The target is a VanZ family protein from Neisseria.

Target sequence: MLTPTIPRNRWLLFSVLWLTAMLYQLLQESSGGTAPFPHFDKIAHFAIFFAQFWLLSKIWLNERYNIPIRSLVITAVCLAAVTETAQALFTNTRQGDWLDAIADIAGATTALWLAQKVQNAHRNI

Starting minibinder sequence: PSFKKIILLFLAYIFAENEKDQSELLELLEEKNEKNNGGDNGKEKKEVVFVLKIPQEIMEFAFEFPVKFILQ

Predicted structure:
């Protein structure tokens, strides 16, 4: 066994629920809502991925374990690629927008950076 | 329809639990800083507050996105 198992606490459940809501949103065709301002979708991507990876980081943070930053960054890149592919397949024509993937990854890495700062604060008890 | 309402209820619950957890952590860290630190308490306290408040604000914003898109 090269890595510890994922701790089983309420943050794992919350992470799964958030992921489910995000995937549900991605599988829906846009019903014609109007964005409140330009580039709103980029901000939405950033915020949703931030929340996803913040909740994921709390799984390990809650138990005071080291957050597996490398694995979560890899997961963020993979998830961004999967969600971009799903959006291209299930929304309008093949409207690939690599800026969405950048926003996704930026949100995720910011969340992990902040979670690591919280982890360091815990260690300075 | 009702599935959307269930999702919204779970997201609101997750948000409330995260706020509660961060408030508890902030109180613990403030108590530690009072007891153990003599010199640089102001700077360390500001960094801890900053680290805890930003995720909460971003999650508030992220919660509104699913609500807005789902209710469309």
């Amino acid at each position: 066994m090269l890595t510890p198992t994922i701790p089983r606490n309420r943050w794992l459940l919350f992470s799964v629920l958030w992921l489910t809501a995000m995937l549900y949103q991605l599988l829906q065709e846009s019903s014609g809502g109007t964005a409140p301002f330009p580039h709103f979708d980029k901000i939405a991507h950033f915020a949703i991925f931030f929340a996803q990876f913040w909740l994921l980081s709390k799984i390990w943070l809650n138990e005071r374990y080291n957050i597996p930053i490398r694995s979560l960054v890899i997961t963020a890149v993979c998830l961004a690629a999967v969600t971009e592919t799903a959006q291209a397949l299930f929304t309008n024509t093949r409207q690939g927008d690599w800026l969405d993937a950048i926003a996704d990854i930026a949100g995720a890495t910011t969340a992990l950076w902040l979670a690591q700062k919280v982890q360091n604060a815990h260690r300075n008890i | 329809p009702s599935f959307k309402k269930i999702i919204l209820l779970f997201l609101a619950y997750i948000f409330a639990e995260n706020e509660k957890d961060q408030s508890e952590l902030l109180e613990l860290l403030e108590e530690k800083n009072e007891k153990n630190n003599g010199g640089d308490n102001g700077k360390e306290k500001k960094e801890v507050v900053f680290v805890l408040k930003i995720p909460q604000e971003i999650m508030e914003f992220a919660f509104e996105f699913p609500v807005k898109f789902i209710l469309q």

Every structure and every effect on binding described here is predicted by computation, and none is measured in an experiment.

Are the binder substitutions I7->L, F10->V and Y13->Q, all in helix 1, predicted to be harmful or helpful? The starting design has no reliable placement on the target, so its contacts are unknown. Neither, apparently. The mutant's V10 rests on target L17, while L7 and Q13 only graze target A21 and F14, perhaps too little to anchor it. The starting design remains the reference, the best design so far, from which each mutant is made.

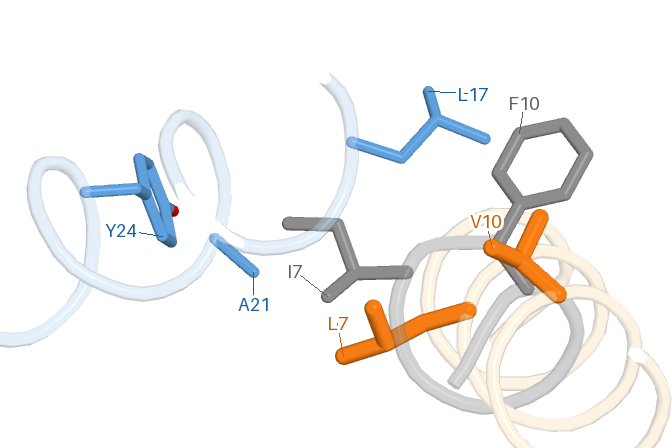
F10->V and I7->L near target L17, A21 and Y24, with old side chains in gray, new ones in orange and target residues in blue. Only one of the repeated predictions is pictured each time, with dashes for its possible hydrogen bonds; some don't hold up in repeat predictions, and the text doesn't count them.

Weaker or stronger in prediction: the binder with P66->M and F69->S in helix 2, where neither old residue has dependable contacts? Far stronger, and this mutant becomes the reference. M66 nestles against target W18, A21 and M22, and S69 brushes target Q25 and Q28. Removing proline may steady the helix while methionine fills a hydrophobic patch, though the two substitutions' effects cannot be separated.

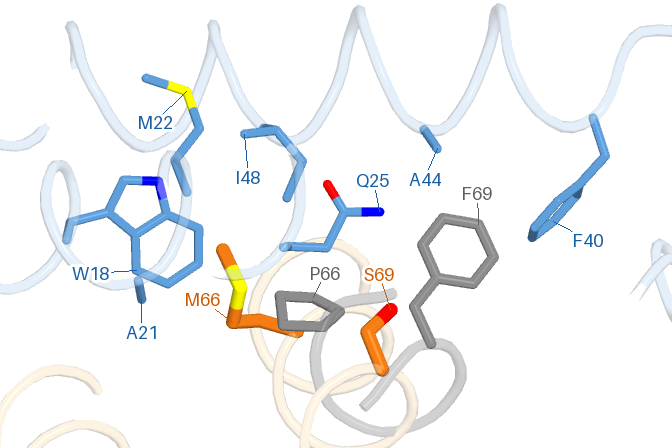
P66->M and F69->S among target W18, A21, M22 and Q25.

Is predicted binding impaired by I14->H and L28->N? In helix 1, I14 lies against target F14, L17 and L55, and L28 against target I125. Yes, impaired, so the reference stays. N28 still meets I125, but H14 turns to target W11 and W54, hydrogen bonding to the latter, and neighboring binder residues change partners. Histidine may fit the original hydrophobic site poorly and displace the helix.

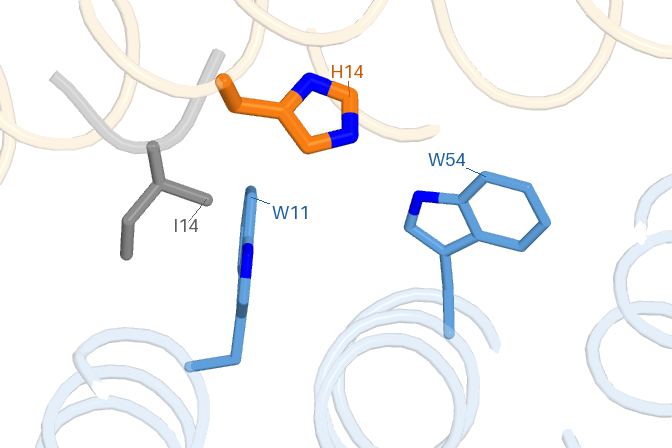
I14->H beside target W11 and W54, with the old binder laid onto the new pose.

If L25->E, F50->Y and M66->N went into the binder, would the modelled complex be more or less stable? L25 touches target V118, F50 touches target K117, and M66 covers target W18, A21 and M22. Less stable, and none is kept. E25 gains a salt bridge to target R64 and a hydrogen bond to H122, but Y50 has no lasting contact and N66 only skims target W18, Q25 and I48. The new polar bonds probably fail to repay the lost packing.

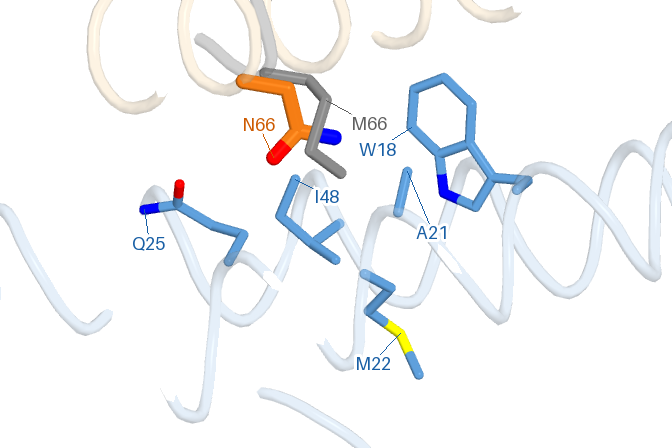
M66->N with target W18, A21, M22, Q25 and I48.

Statement: P55->I, A62->V and M66->V would impair predicted recognition of the target. True? Along helix 2, P55 meets target F50, W54 and L114, A62 meets target W18 and A47, and M66 meets target W18, A21 and M22. True, recognition would be impaired, and the reference stands. I55 and V62 keep the same partners, whereas V66 merely grazes target Q25 and I48. Valine may be too short to replace methionine.

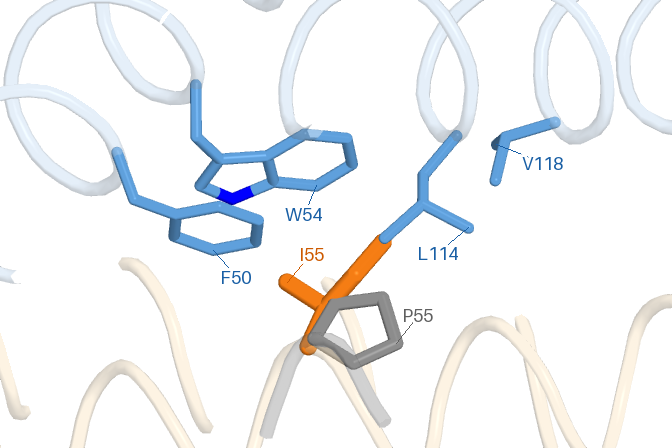
P55->I beside target F50, W54, L114 and V118.

Which better describes the mutant with I14->L, K32->D and F63->Y: a stronger predicted binder than the reference, or a weaker one? I14 contacts target F14, L17 and L55, while K32 and F63 lightly touch target N124 and W18, respectively. A stronger binder, and it becomes the reference. L14 keeps F14 and L55, and binder L11 picks up target L17. D32 has no steady partner and Y63 still just brushes W18, so the contacts leave the gain largely unexplained.

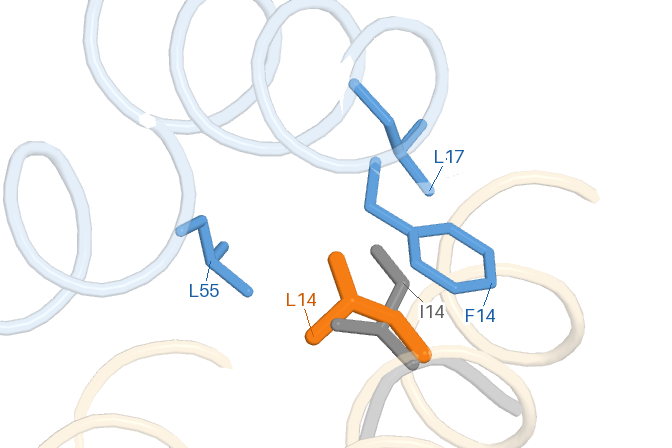
I14->L with target F14, L17 and L55.

Are L14->T and N41->D expected to harm or help binding? L14 sits on target F14 and L55, while N41, in helix 2, has no regular target contact. They help, apparently, and both enter the reference. T14 holds the same partners, D41 stays off the target, and binder M66 adds target Q25. Threonine's methyl group may supply enough packing here, but the source of the improvement is unclear.

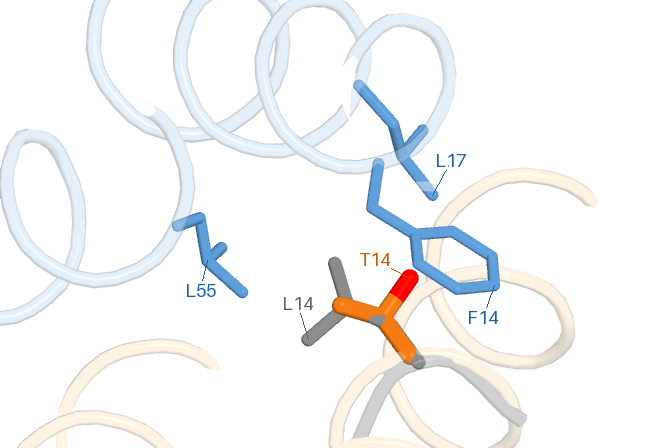
L14->T with target F14, L17 and L55.

Weaker or stronger, as modelled: the binder with I7->T and L25->E? In helix 1, I7 grazes target A21 and L25 leans on target V118. Far weaker, so both are dropped. T7 loses touch with the target, and E25 trades V118 for a hydrogen bond to target H122. Binder Q22 also loses its hydrogen bond to target K58, and binder L29 leaves target A121. A charge in this nonpolar stretch plausibly unsettles its neighbors.

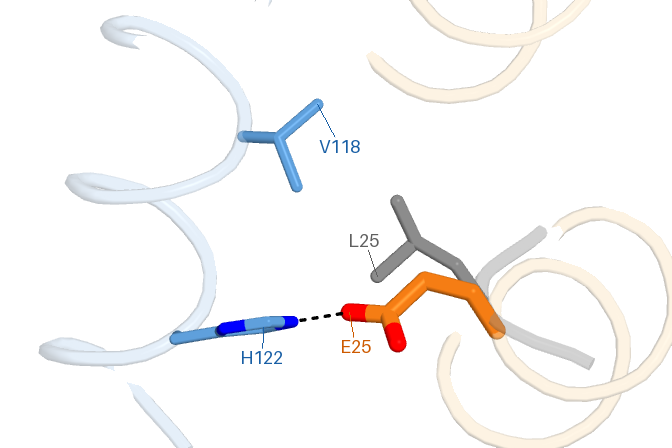
L25->E near target V118 and H122.

Is computed binding impaired by I70->L and Q72->T? Near the binder's C terminus, I70 rests on target Y24, and the loop residue Q72 brushes target Q28 and S31. Yes, impaired, and the reference is unchanged. L70 retains Y24, but T72 has no steady contact and binder M66 loses target Q25 and I48. The altered branching may shift how the end of helix 2 sits.

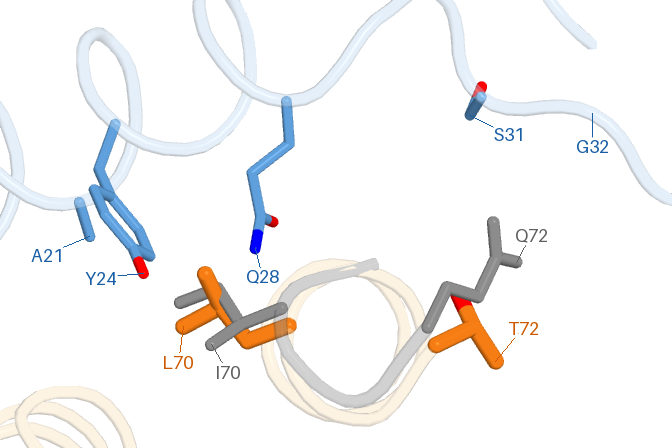
I70->L and Q72->T near target A21, Y24, Q28 and S31.

If I7->T and P55->A went into the binder, would the predicted complex be more or less stable? I7 skims target A21, and P55 fits against target F50, W54 and L114. Less stable, so neither is retained. T7 has no lasting partner, A55 fails to reach L114, and binder Q22 lets go of target W54 and K58. Reduced packing seems to outweigh a new salt bridge from binder E47 to target K117.

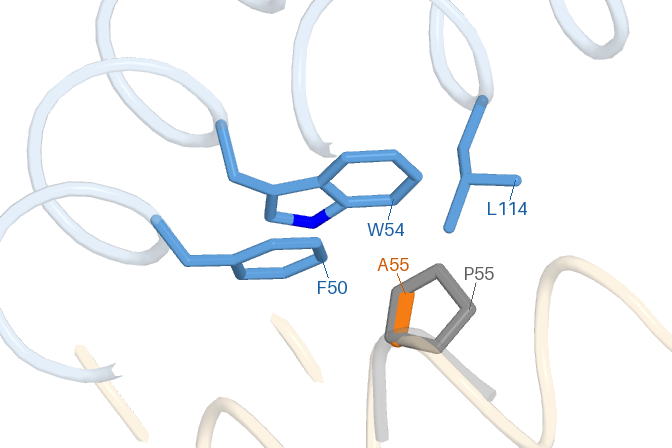
P55->A with target F50, W54 and L114.

Statement: Y13->F, D21->N and K45->L would impair modelled recognition of the target. True? Y13 lies on target F14, D21 touches target W11 and forms a salt bridge with K58, and K45 has no steady partner. True, and severely, so the reference stays. F13 keeps F14 and L45 remains unengaged, while N21 keeps W11 but offers K58 only a hydrogen bond. The lost charge pairing is the likeliest cause, although it is not tested alone.

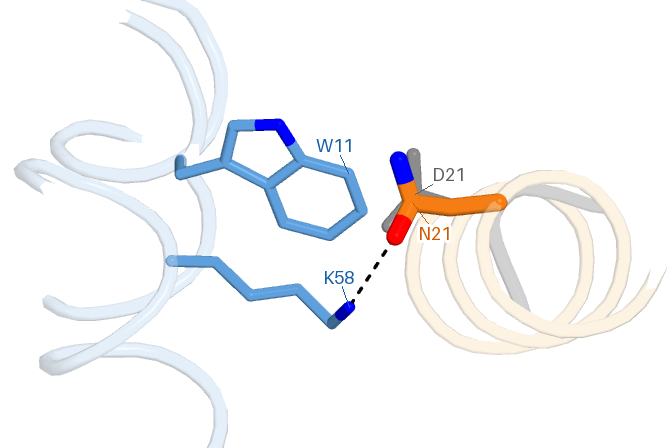
D21->N beside target W11 and K58.

Which better describes the mutant with L29->F and V51->L: a stronger predicted binder than the reference, or a weaker one? L29, in helix 1, contacts target A121 and I125, and V51, in helix 2, contacts target K117. A weaker one, and it is set aside. F29 adds target V118 and H122, and L51 moves to target W113 and L114. However, binder L25 loses V118 and binder Q22 loses its bond to target K58, suggesting that the added bulk crowds out existing contacts.

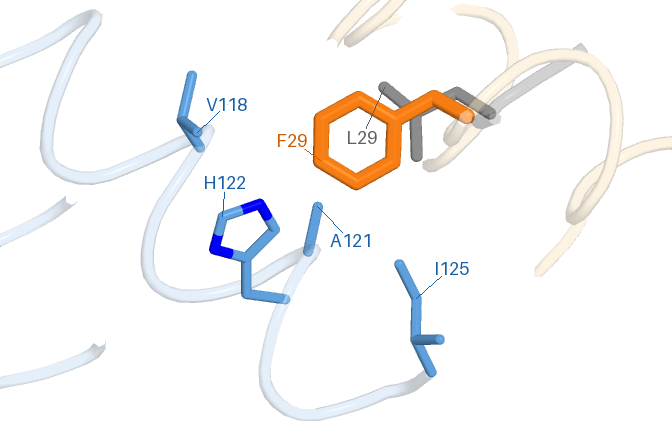
L29->F among target V118, A121, H122 and I125.

Are F10->G, L25->E and V51->L harmful or helpful to computed binding? The old residues rest on target L17, V118 and K117, respectively. Harmful, apparently, and none carries forward. G10 hardly reaches L17, L51 shifts to target L114, and E25 keeps V118 while hydrogen bonding to target H122. Binder L29 loses both target A121 and I125. Glycine removes a packing surface and may loosen helix 1, though all three substitutions could contribute.

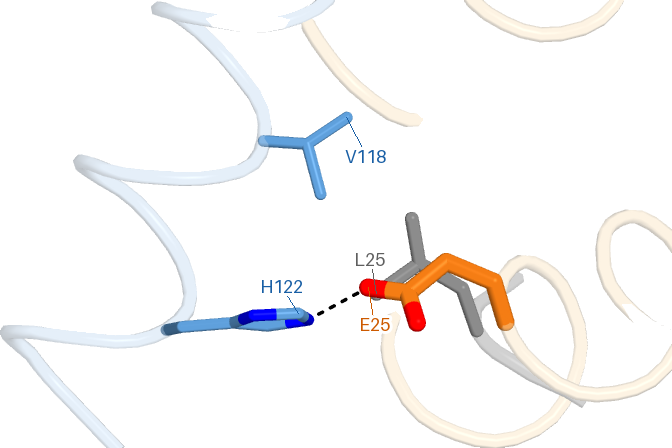
L25->E alongside target V118 and H122.

Weaker or stronger in prediction: the binder with K4->Q and E17->F? In helix 1, K4 lies against target Y24, while E17 forms a salt bridge with target R10 and touches F14. Weaker, so the reference holds. Q4 only brushes target Y24 and Q28. F17 spreads over target R10, W11 and F14 but cannot pair with arginine's charge, and binder Q22 loses target W54 and K58. Extra aromatic surface seems a poor trade for these interactions.

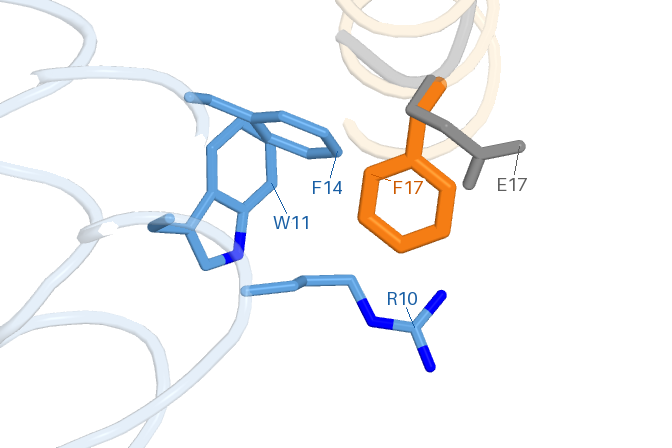
E17->F with target R10, W11 and F14.

Is modelled binding impaired by M59->I and M66->R? In helix 2, M59 contacts target F50, A51, W54 and L55, and M66 contacts target W18, A21, M22, Q25 and I48. Yes, greatly impaired, and both are discarded. The mutant cannot be placed reliably, so its contacts are unknown. Arginine would bring a charge into a mostly hydrophobic site, and branched isoleucine may fit less well than flexible methionine.

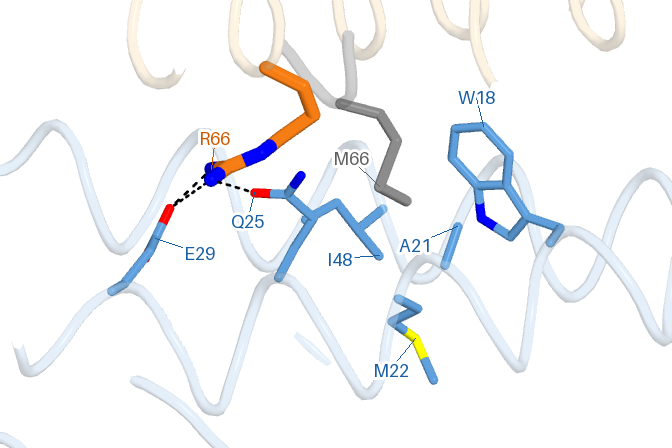
M66->R with target W18, A21, M22, Q25 and I48.

If Q22->V and V51->L went into the binder, would the computed complex be more or less stable? Q22 rests on target W54 and hydrogen bonds to K58, while V51 touches target K117. Much less stable, leaving the reference in place. V22 only grazes its two partners, and L51 moves to target W113 and L114. Valine's side chain cannot hydrogen bond, which probably matters, but V51->L appears only in mutants that fare worse and may share the blame.

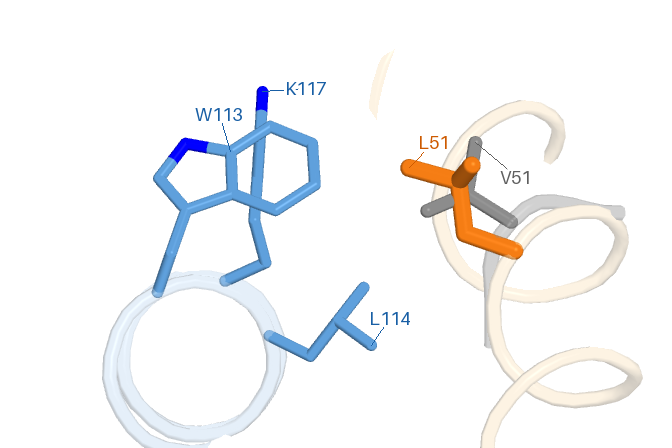
V51->L near target W113, L114 and K117.

Statement: E17->S and D21->E would impair predicted recognition of the target. True? E17 pairs with target R10 and touches F14, while D21 pairs with target K58 and touches W11. True, recognition would suffer badly, and neither is kept. S17 retains only F14, while E21 bridges both R10 and K58 and hydrogen bonds to W11. One carboxylate shared between two positive residues may be a poor replacement for two, though the contacts hardly explain so large a drop.

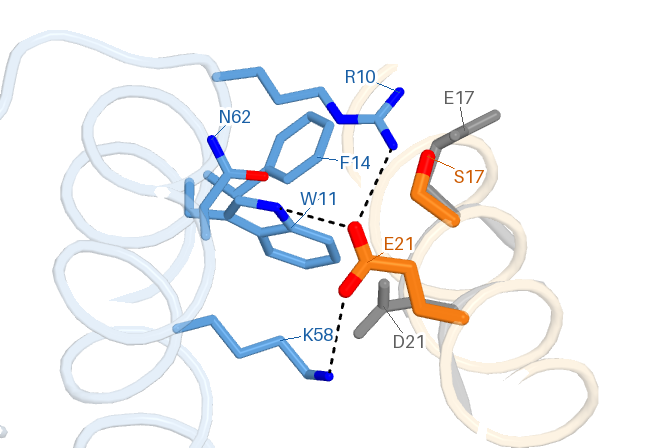
D21->E and E17->S among target R10, W11, F14 and K58.

Which better describes the mutant with M59->V and S69->H: a stronger modelled binder than the reference, or a weaker one? M59 sits among target F50, A51, W54 and L55, and S69 lies against target Q25. A far weaker one, so the reference remains. H69 still meets Q25, while V59 keeps its other partners but loses L55. Methionine's reach appears important, although the bulkier histidine may also carry a cost.

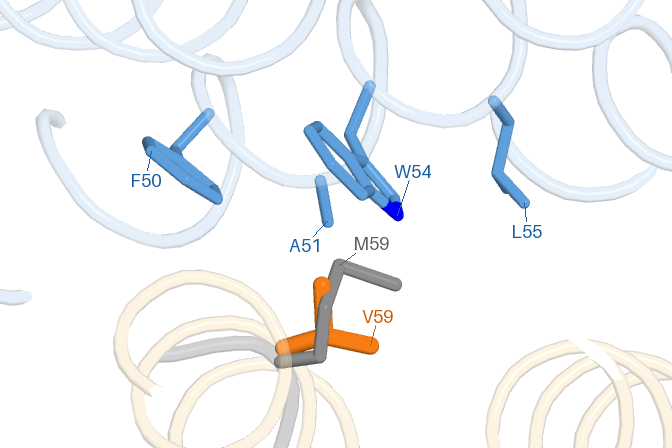
M59->V with target F50, A51, W54 and L55.

Are T14->Y and P55->Y predicted to be harmful or helpful? T14 touches target F14 and L55, and P55 touches target F50, W54 and L114. Very harmful, apparently, and both are dropped. The tyrosines keep those partners, with Y14 adding target W18 and Y55 hydrogen bonding to W54. Yet binder N18, Q22 and L29 lose interactions with target W11, K58 and I125, respectively. The large rings probably wedge the surrounding interface apart.

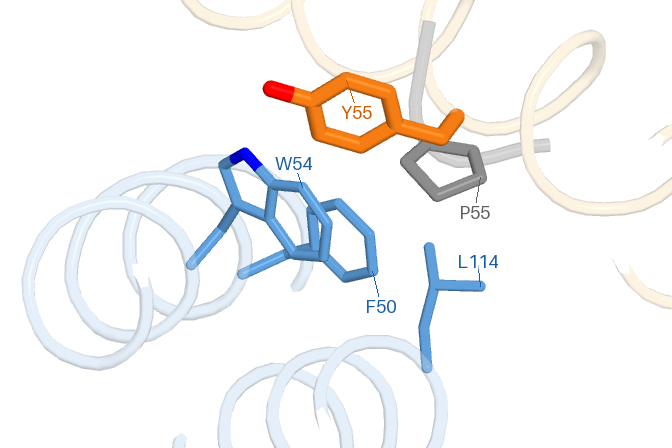
P55->Y beside target F50, W54 and L114.

The best design overall carries I14->T, K32->D, N41->D, F63->Y, P66->M and F69->S. It has a confidently modelled interface and is predicted to bind far better than the starting design.

Final sequence: PSFKKIILLFLAYTFAENEKDQSELLELLEEDNEKNNGGDDGKEKKEVVFVLKIPQEIMEFAYEFMVKSILQ

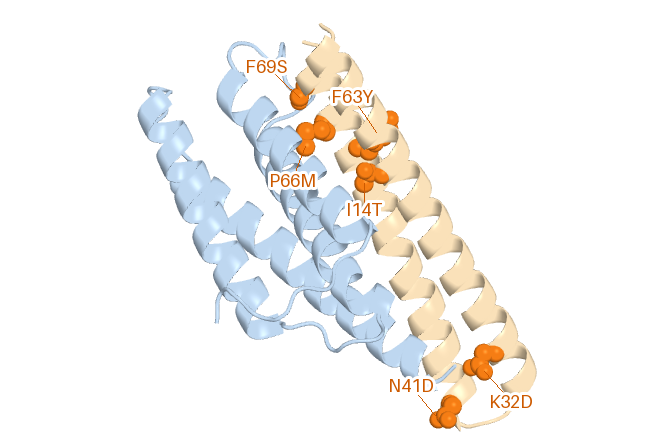
The whole final complex, with the target in pale blue, the binder in pale orange and side chains that differ from the start as orange spheres.

The predictions favor two helices that present a closely fitted hydrophobic face. On binder helix 2, long, flexible, nonpolar side chains suit positions 59 and 66, with M59 reaching target F50, A51, W54 and L55, and M66 covering the patch around target W18 and M22. Compact P55 fits against target F50, W54 and L114, while binder I58, F61, A62, F65 and I70 extend the packing.

On helix 1, the models favor a modest side chain such as threonine at position 14, and nonpolar residues at 10, 11, 25 and 29. They also favor specific polar partners: binder E17 for target R10, and binder D21 and Q22 for target K58.

Because the substitutions come in groups, lessons about single positions remain inferences. With that caution, the predictions argue against shortening either methionine, placing a charge at 25 or 66, removing the acid at 17 or 21, and putting large rings at 14, 29 or 55, where new contacts tend to come at the expense of existing ones.